# Substitutions in a minibinder against a DUF3783 domain-containing protein

The target is a DUF3783 domain-containing protein from Candidatus Colimorpha enterica.

Target sequence: MEKPKILCYGMKEVPSGLAAVAKKLGAVCRAVPEEEYGMPVAASAAGLPAMKKPEGSISEPFLVFVSFPEGALDLCLAAMRKNGVLPGVLKSVLTQYNAVWTPVRLCAELCRERAMAVG

Starting binder: MTLRERVIAELKRMMDELLKIHPRIRRSGNKEVTRMSNELHLKMVAALYMVEMTKDDSDEAVEALMKQFGLKQIQKEFEFLRKFAAEQ

A model of the two together, with the target as the first chain:
Amino acid sequence: MEKPKILCYGMKEVPSGLAAVAKKLGAVCRAVPEEEYGMPVAASAAGLPAMKKPEGSISEPFLVFVSFPEGALDLCLAAMRKNGVLPGVLKSVLTQYNAVWTPVRLCAELCRERAMAVG
Amino acid sequence: MTLRERVIAELKRMMDELLKIHPRIRRSGNKEVTRMSNELHLKMVAALYMVEMTKDDSDEAVEALMKQFGLKQIQKEFEFLRKFAAEQ
């Protein structure tokens, strides 16, 4: 079983508050370099090298949670809220359905979902 | 069919079937096996990307990729999940 991971998109480095939360939960936290934005999120989660240049960009930073055991994600989110880590940041869980998407596609979908929730 | 094409077809076949059986695995209530199913699907997506994007599609290069992502282990885990789902 792989360790749970937090992938940070649209960030040059992992914020220290997030790194601290991840460490307490045994999760690996990684700032995904822009050269990987042309590959599926699952491929970045697997540590694969960039093999294709991205077409497009992301409009704002977001997090992807990978392989968290049941309950661990809730603990992570609660710890982030308690410590003021990245308030309001877009978040997604990596699922069998969105695993094939690039972060460009995933970011657009997260923004669309937020916009629809306001309307 | 080239070796590359056969590997792509095998990965796609397993991925399609895994998605179909996953709801039964989840309904079993077995959280560890459900997590295994999710993680295996992620491995398959990554493996498929690797094989589809390779510039060198020689049999030797594809065989090296198969060892790198562990196709045999993926197949073993897939068969375990198929049997588990059938028993639910």

Nothing here has been tested in an assay: all structures and effects on binding are a model's predictions.

## Step 1: L42I

Binder L42, in helix 2, packs against target L94. Compared with the starting sequence, does L42I have improved predicted binding?

Yes, it improves, and L42I is carried forward into the parent sequence. I42 keeps L94 and also reaches target A42, while binder H22, N38 and H41 gain hydrogen bonds to target Q96. Isoleucine branches closer to the backbone than leucine, which may fit this nonpolar patch better and settle the neighbouring residues.

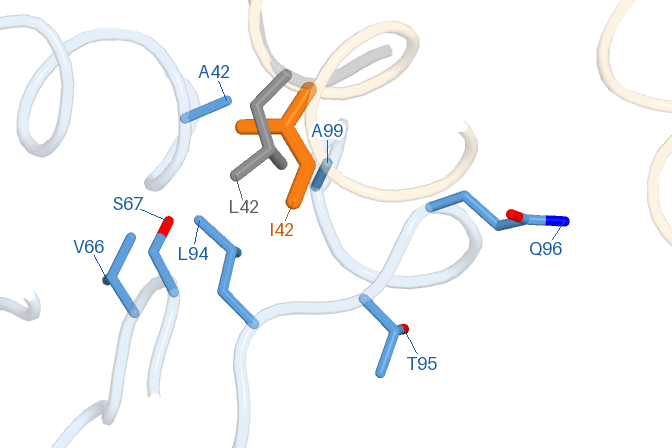
L42I is shown near target A42, L94, T95 and Q96, with the old side chain gray, the new one orange and target residues blue. Only one of the repeated predictions is pictured each time, with dashes for its possible hydrogen bonds; the text follows the consensus of the predictions, so the two can differ.

## Step 2: K31R

Binder K31, in helix 2, lies against target E70 and forms a salt bridge with it. Does K31R improve predicted binding?

No, it is roughly neutral, and the parent sequence stands. R31 makes the same salt bridge, so either positive side chain seems to serve.

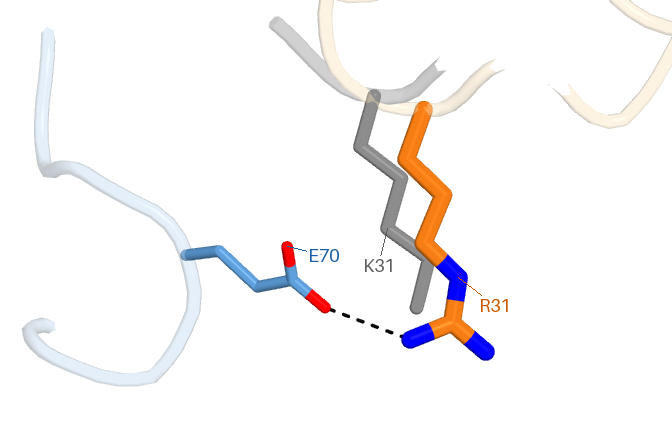
K31R is shown with target E70.

## Step 3: Y49I

Binder Y49, in helix 2, rests on target M39, P40, A43 and M51 and hydrogen-bonds to the M51 backbone. True or false: Y49I would cost the binder some of its predicted binding.

True, and the loss is large, so Y49 stays. The model can no longer place the binder with confidence. Isoleucine is hydrophobic, but probably cannot span this patch as the broad ring does, and it has no hydroxyl.

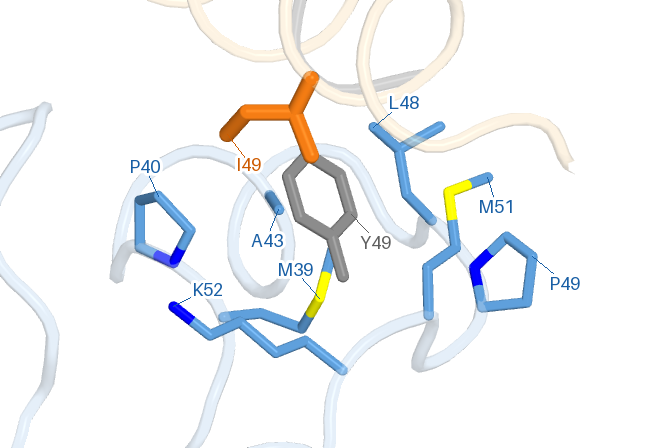
Y49I is shown among target M39, P40, A43 and M51.

## Step 4: H41Y + I74M

Binder H41, in helix 2, packs against target Q96 and hydrogen-bonds to its backbone. Binder I74, in helix 4, has no lasting target contact. Against the parent sequence, does H41Y + I74M show improved predicted binding?

Yes, and both substitutions are carried forward. Y41 packs on Q96 without the hydrogen bond, and M74 makes no steady contact. The larger ring may cover Q96 better, or methionine may help the binder's own packing; neither is tested alone.

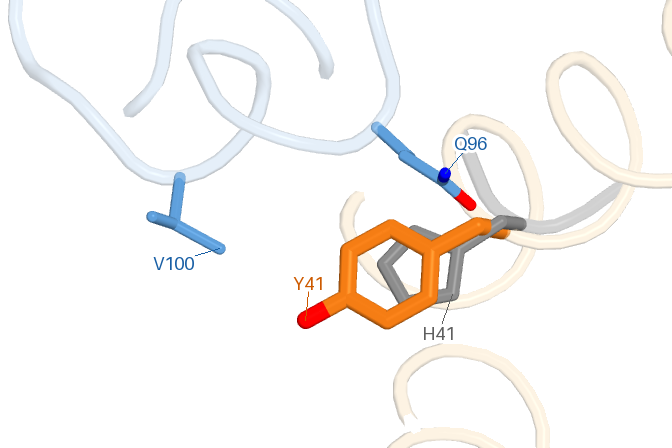
H41Y is shown beside target Q96 and V100.

## Step 5: S37D

Binder S37, in helix 2, only grazes target Q96. Does S37D improve predicted binding?

No, it makes little difference and is not kept. D37 has no steady target contact, which suggests that the serine's light touch contributes little.

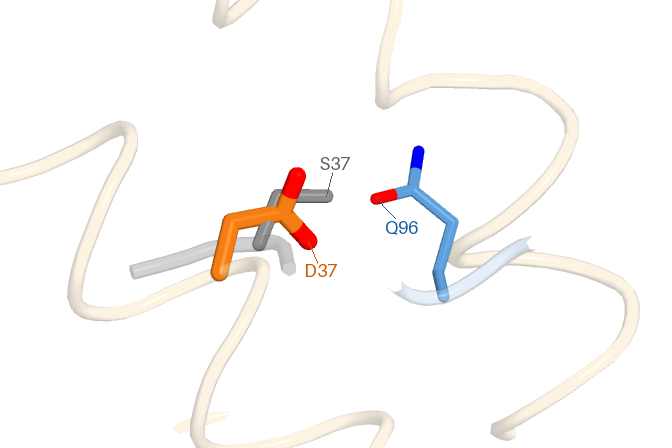
S37D is shown near target Q96.

## Step 6: E39Y

Binder E39, in helix 2, brushes target S67. True or false: E39Y is expected to weaken binding.

False; predicted binding holds about level, and the parent sequence stays. Y39 packs on target E2 and S67 and hydrogen-bonds to E2. Binder R35 gains a hydrogen bond to S67, while binder Y49 loses its bond to the target M51 backbone. These changes may offset each other: new contacts alone do not guarantee a better design.

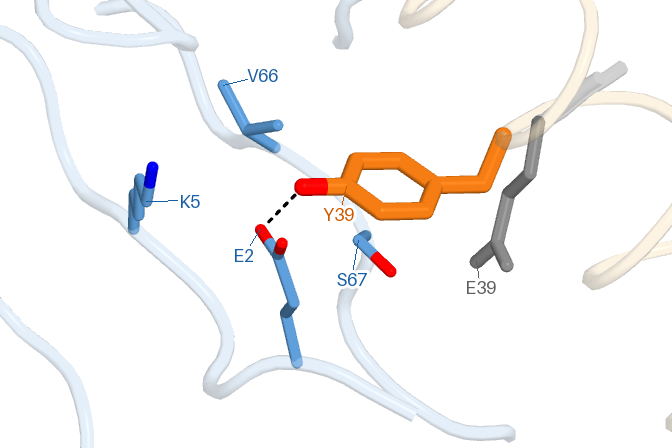
E39Y is shown with target E2, K5, V66 and S67.

## Step 7: S37H + Y49M

Binder S37 lies at the edge of target Q96, while binder Y49 covers target M39, P40, A43 and M51. Does S37H + Y49M have better predicted binding than the parent sequence?

No, it declines sharply, and both substitutions are dropped. No reliable bound arrangement emerges. Losing the tyrosine is the likelier cause, since Y49I alone is similarly damaging and position 37 tolerates aspartate, but S37H may contribute.

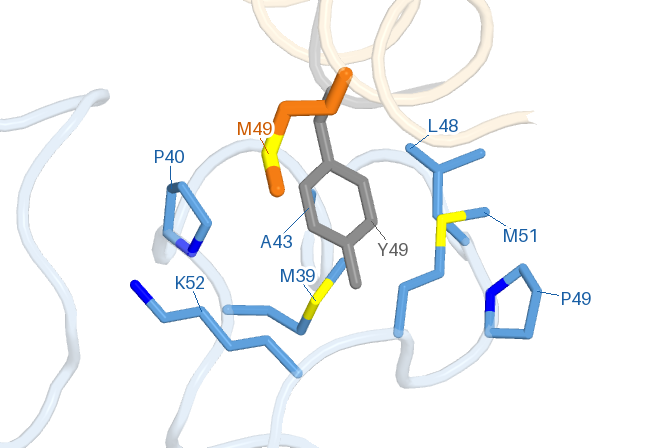
Y49M is shown among target M39, P40, A43 and M51.

## Step 8: N38Y + M53P

Binder N38 hydrogen-bonds to the backbone of target Q96, and binder M53 packs on target M51; both sit in helix 2. Does N38Y + M53P improve predicted binding?

No, it makes it much worse, and neither is kept. Y38 gives up the Q96 bond, packs on target S67, L94 and T95, and bonds to the L94 backbone. P53 scarcely reaches M51. The lost bond, the reduced packing or a proline disturbing the helix could each be responsible, and this step cannot separate them.

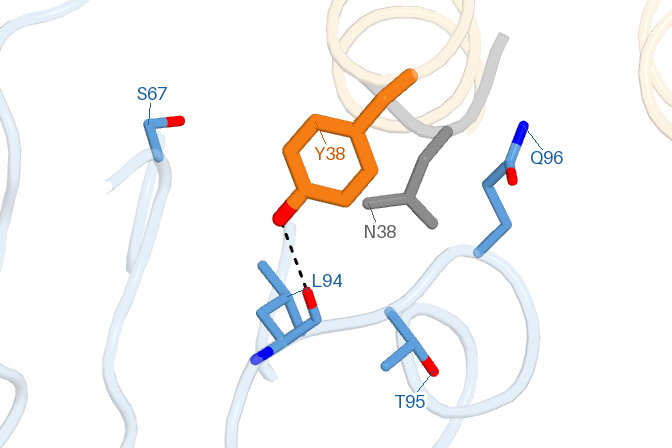
N38Y is shown with target S67, L94, T95 and Q96.

## Step 9: Y49L

Binder Y49 still lies across target M39, P40, A43 and M51, bonded to the M51 backbone. True or false: Y49L would sacrifice predicted binding.

True; much is lost, and the tyrosine remains. Again the binder has no dependable placement. With isoleucine, methionine and leucine variants all faring badly, hydrophobicity alone seems insufficient. The ring may matter more than the hydrogen bond, which disappears in step 6 without a net penalty.

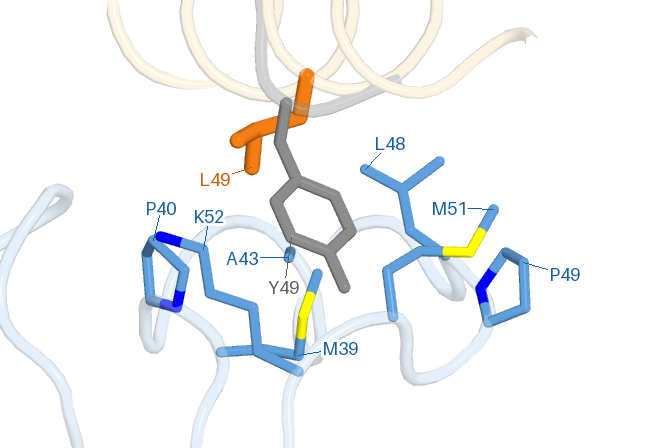
Y49L is shown among target M39, P40, A43 and M51.

## Step 10: Y41E + I42V

Binder Y41 packs on target Q96, and binder I42 on target A42, L94 and T95. Relative to the parent sequence, is Y41E + I42V predicted to bind better?

No, it is predicted to bind far worse and is discarded. The model finds no convincing complex. Glutamate replaces a ring with a charge, and valine shortens a packing side chain. Either or both could undermine this part of the interface.

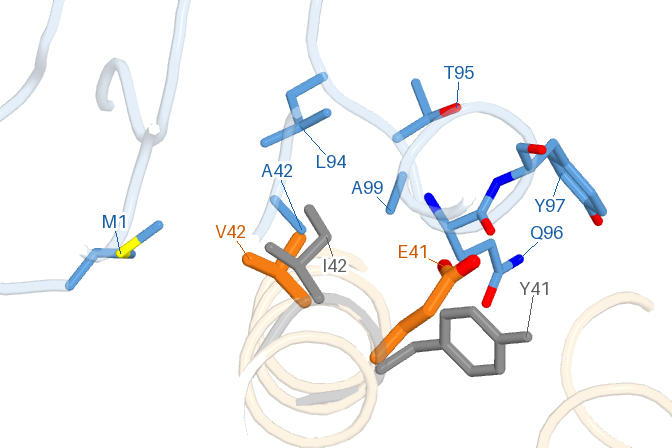
Y41E + I42V is laid onto the parent sequence's pose, near target A42, L94, T95 and Q96.

## Step 11: A46P

Binder A46, in helix 2, makes only glancing contact with target A42, A43, A46 and L48. Does A46P improve predicted binding?

Yes, by a large margin, and A46P joins the parent sequence. P46 packs against target A42, A46 and L48, although binder R35 loses its contact with target P69 and its bond to the S67 backbone. Proline often disrupts helices because it lacks a backbone NH. Here its compact ring plausibly fills the space against the target's small alanines, and a slight bend in the helix might also help.

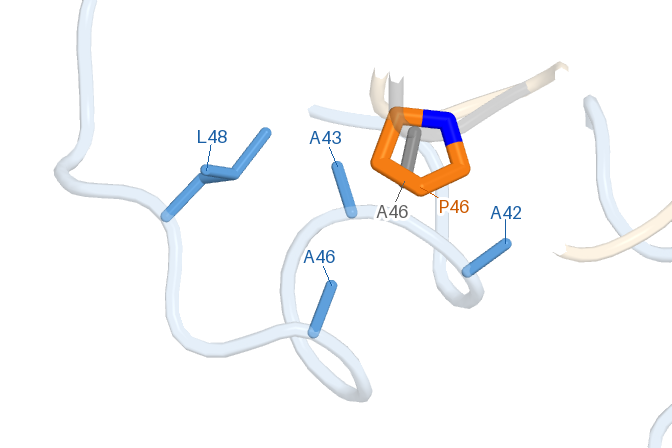
A46P is shown against target A42, A43, A46 and L48.

## Step 12: E87A

Binder E87, near the end of helix 4, has no persistent target contact. True or false: E87A would reduce predicted binding.

False; it is retained at about the same level, and the parent sequence is unchanged. A87 makes no steady contact either, so this charge is probably too remote to matter.

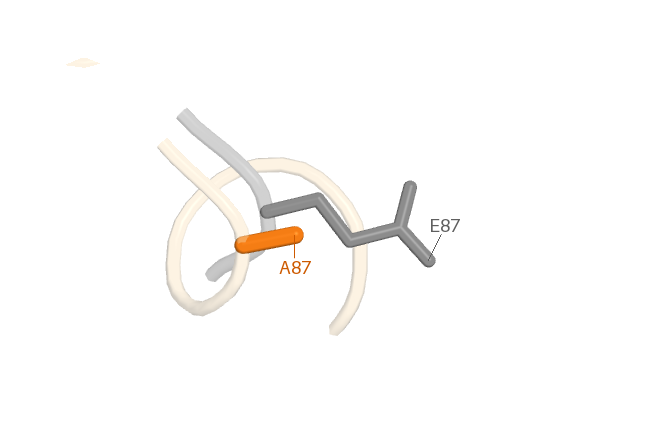
E87A is shown with no target residue close enough to draw.

## Step 13: E17K

Binder E17, in helix 1, does not steadily touch the target. Compared with the parent sequence, does E17K have improved predicted binding?

No, the two are on a par, and E17 stays. K17 also finds no partner on the target, which likely explains why reversing the charge does so little.

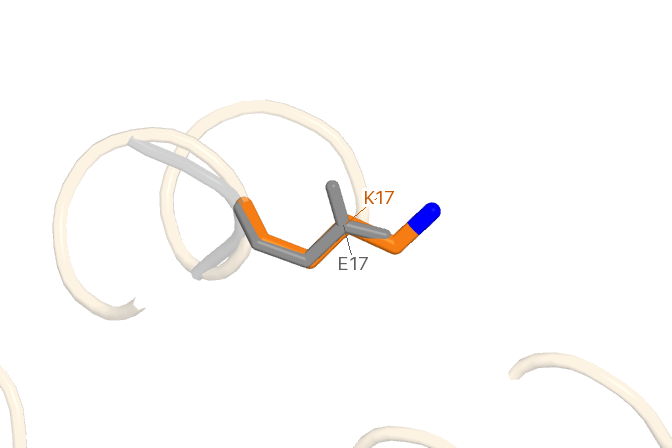
E17K is shown with no target residue in drawing range.

## Step 14: R26K

Binder R26, in helix 1, just reaches target Y97. Does R26K improve predicted binding?

No, it is essentially neutral and is not adopted. K26 keeps the charge but has no steady target contact, so the touch on Y97 appears dispensable.

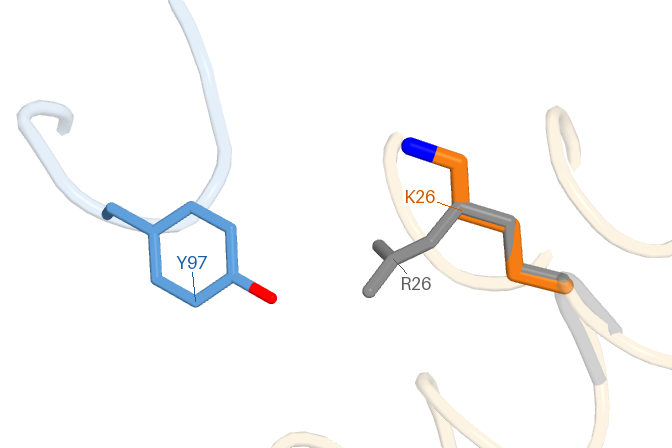
R26K is shown near target Y97.

## Step 15: K31R + V45Q

Binder K31 pairs with target E70, and binder V45, in helix 2, nestles among target P40, A42, A99 and V100. True or false: K31R + V45Q would cost predicted binding.

True, a great deal, and the pair is dropped. R31 preserves the salt bridge, while Q45 touches A42 and V100 but loses P40 and A99. Since K31R is neutral in step 2, suspicion falls on V45Q, which puts a longer, polar side chain into a nonpolar site.

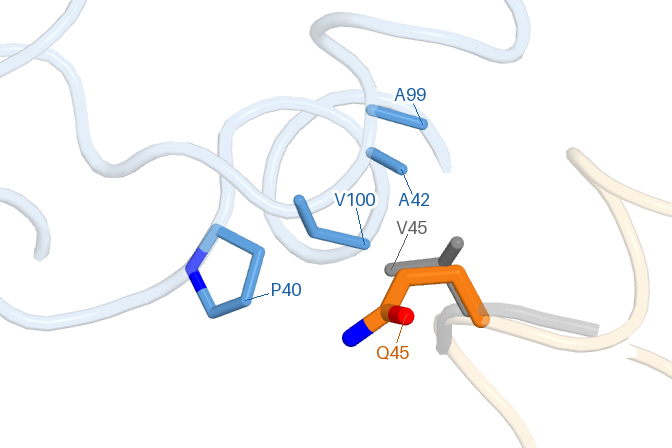
V45Q is shown among target P40, A42, A99 and V100.

## Step 16: K31R

Binder K31 forms its salt bridge with target E70 in a parent sequence that now includes Y41, P46 and M74. Does K31R alone improve predicted binding here?

No, it is again about even, and K31 stays. R31 maintains the salt bridge. Because the parent sequence is the same as in step 15, this points to V45Q as the source of that predicted loss.

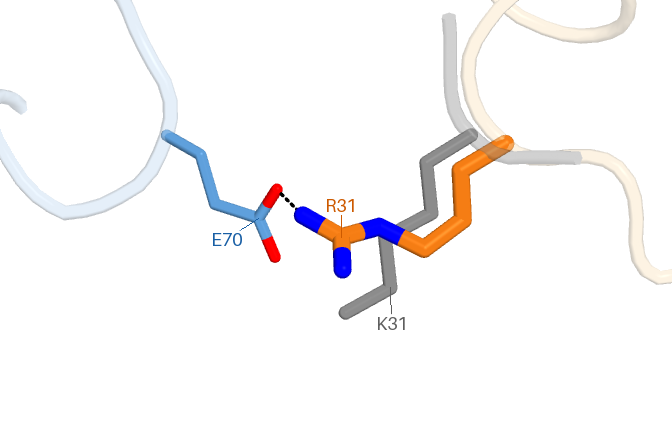
K31R is shown beside target E70.

## The resulting design

The best design carries H41Y + L42I + A46P + I74M. Its modelled interface is confident, and it is predicted to bind far better than the starting binder.

Final binder: MTLRERVIAELKRMMDELLKIHPRIRRSGNKEVTRMSNELYIKMVPALYMVEMTKDDSDEAVEALMKQFGLKQMQKEFEFLRKFAAEQ

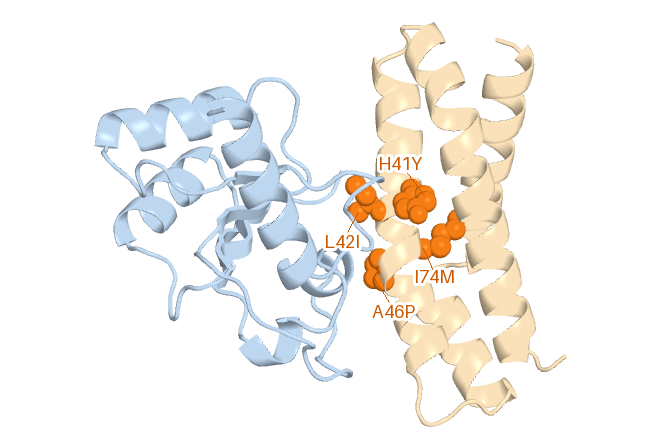
The whole final complex is shown with the target pale blue, the binder pale orange and the side chains that differ from the start as orange spheres.

## What this target wants from a binder

The predictions favor close, largely nonpolar packing along binder helix 2. They favor tyrosine at 49 across target M39, P40, A43 and M51, and proline at 46 against target A42, A46 and L48. A compact hydrophobic valine at 45 suits target P40, A42, A99 and V100, and isoleucine is preferred to leucine at 42, beside target L94 and T95. Binder M50 and M53 extend the packing to target L48 and M51.

Target Q96 is the polar focus, with hydrogen bonds from binder H22 and N38 and packing from L19 and Y41, though the tyrosine's benefit is not separated from I74M. Either lysine or arginine at binder 31 pairs with target E70.

The predictions argue against aliphatic replacements for binder Y49, glutamine at 45, and the combinations N38Y + M53P and Y41E + I42V. The substitutions tried singly at binder positions 17, 26, 37, 39 and 87 offer no predicted gain.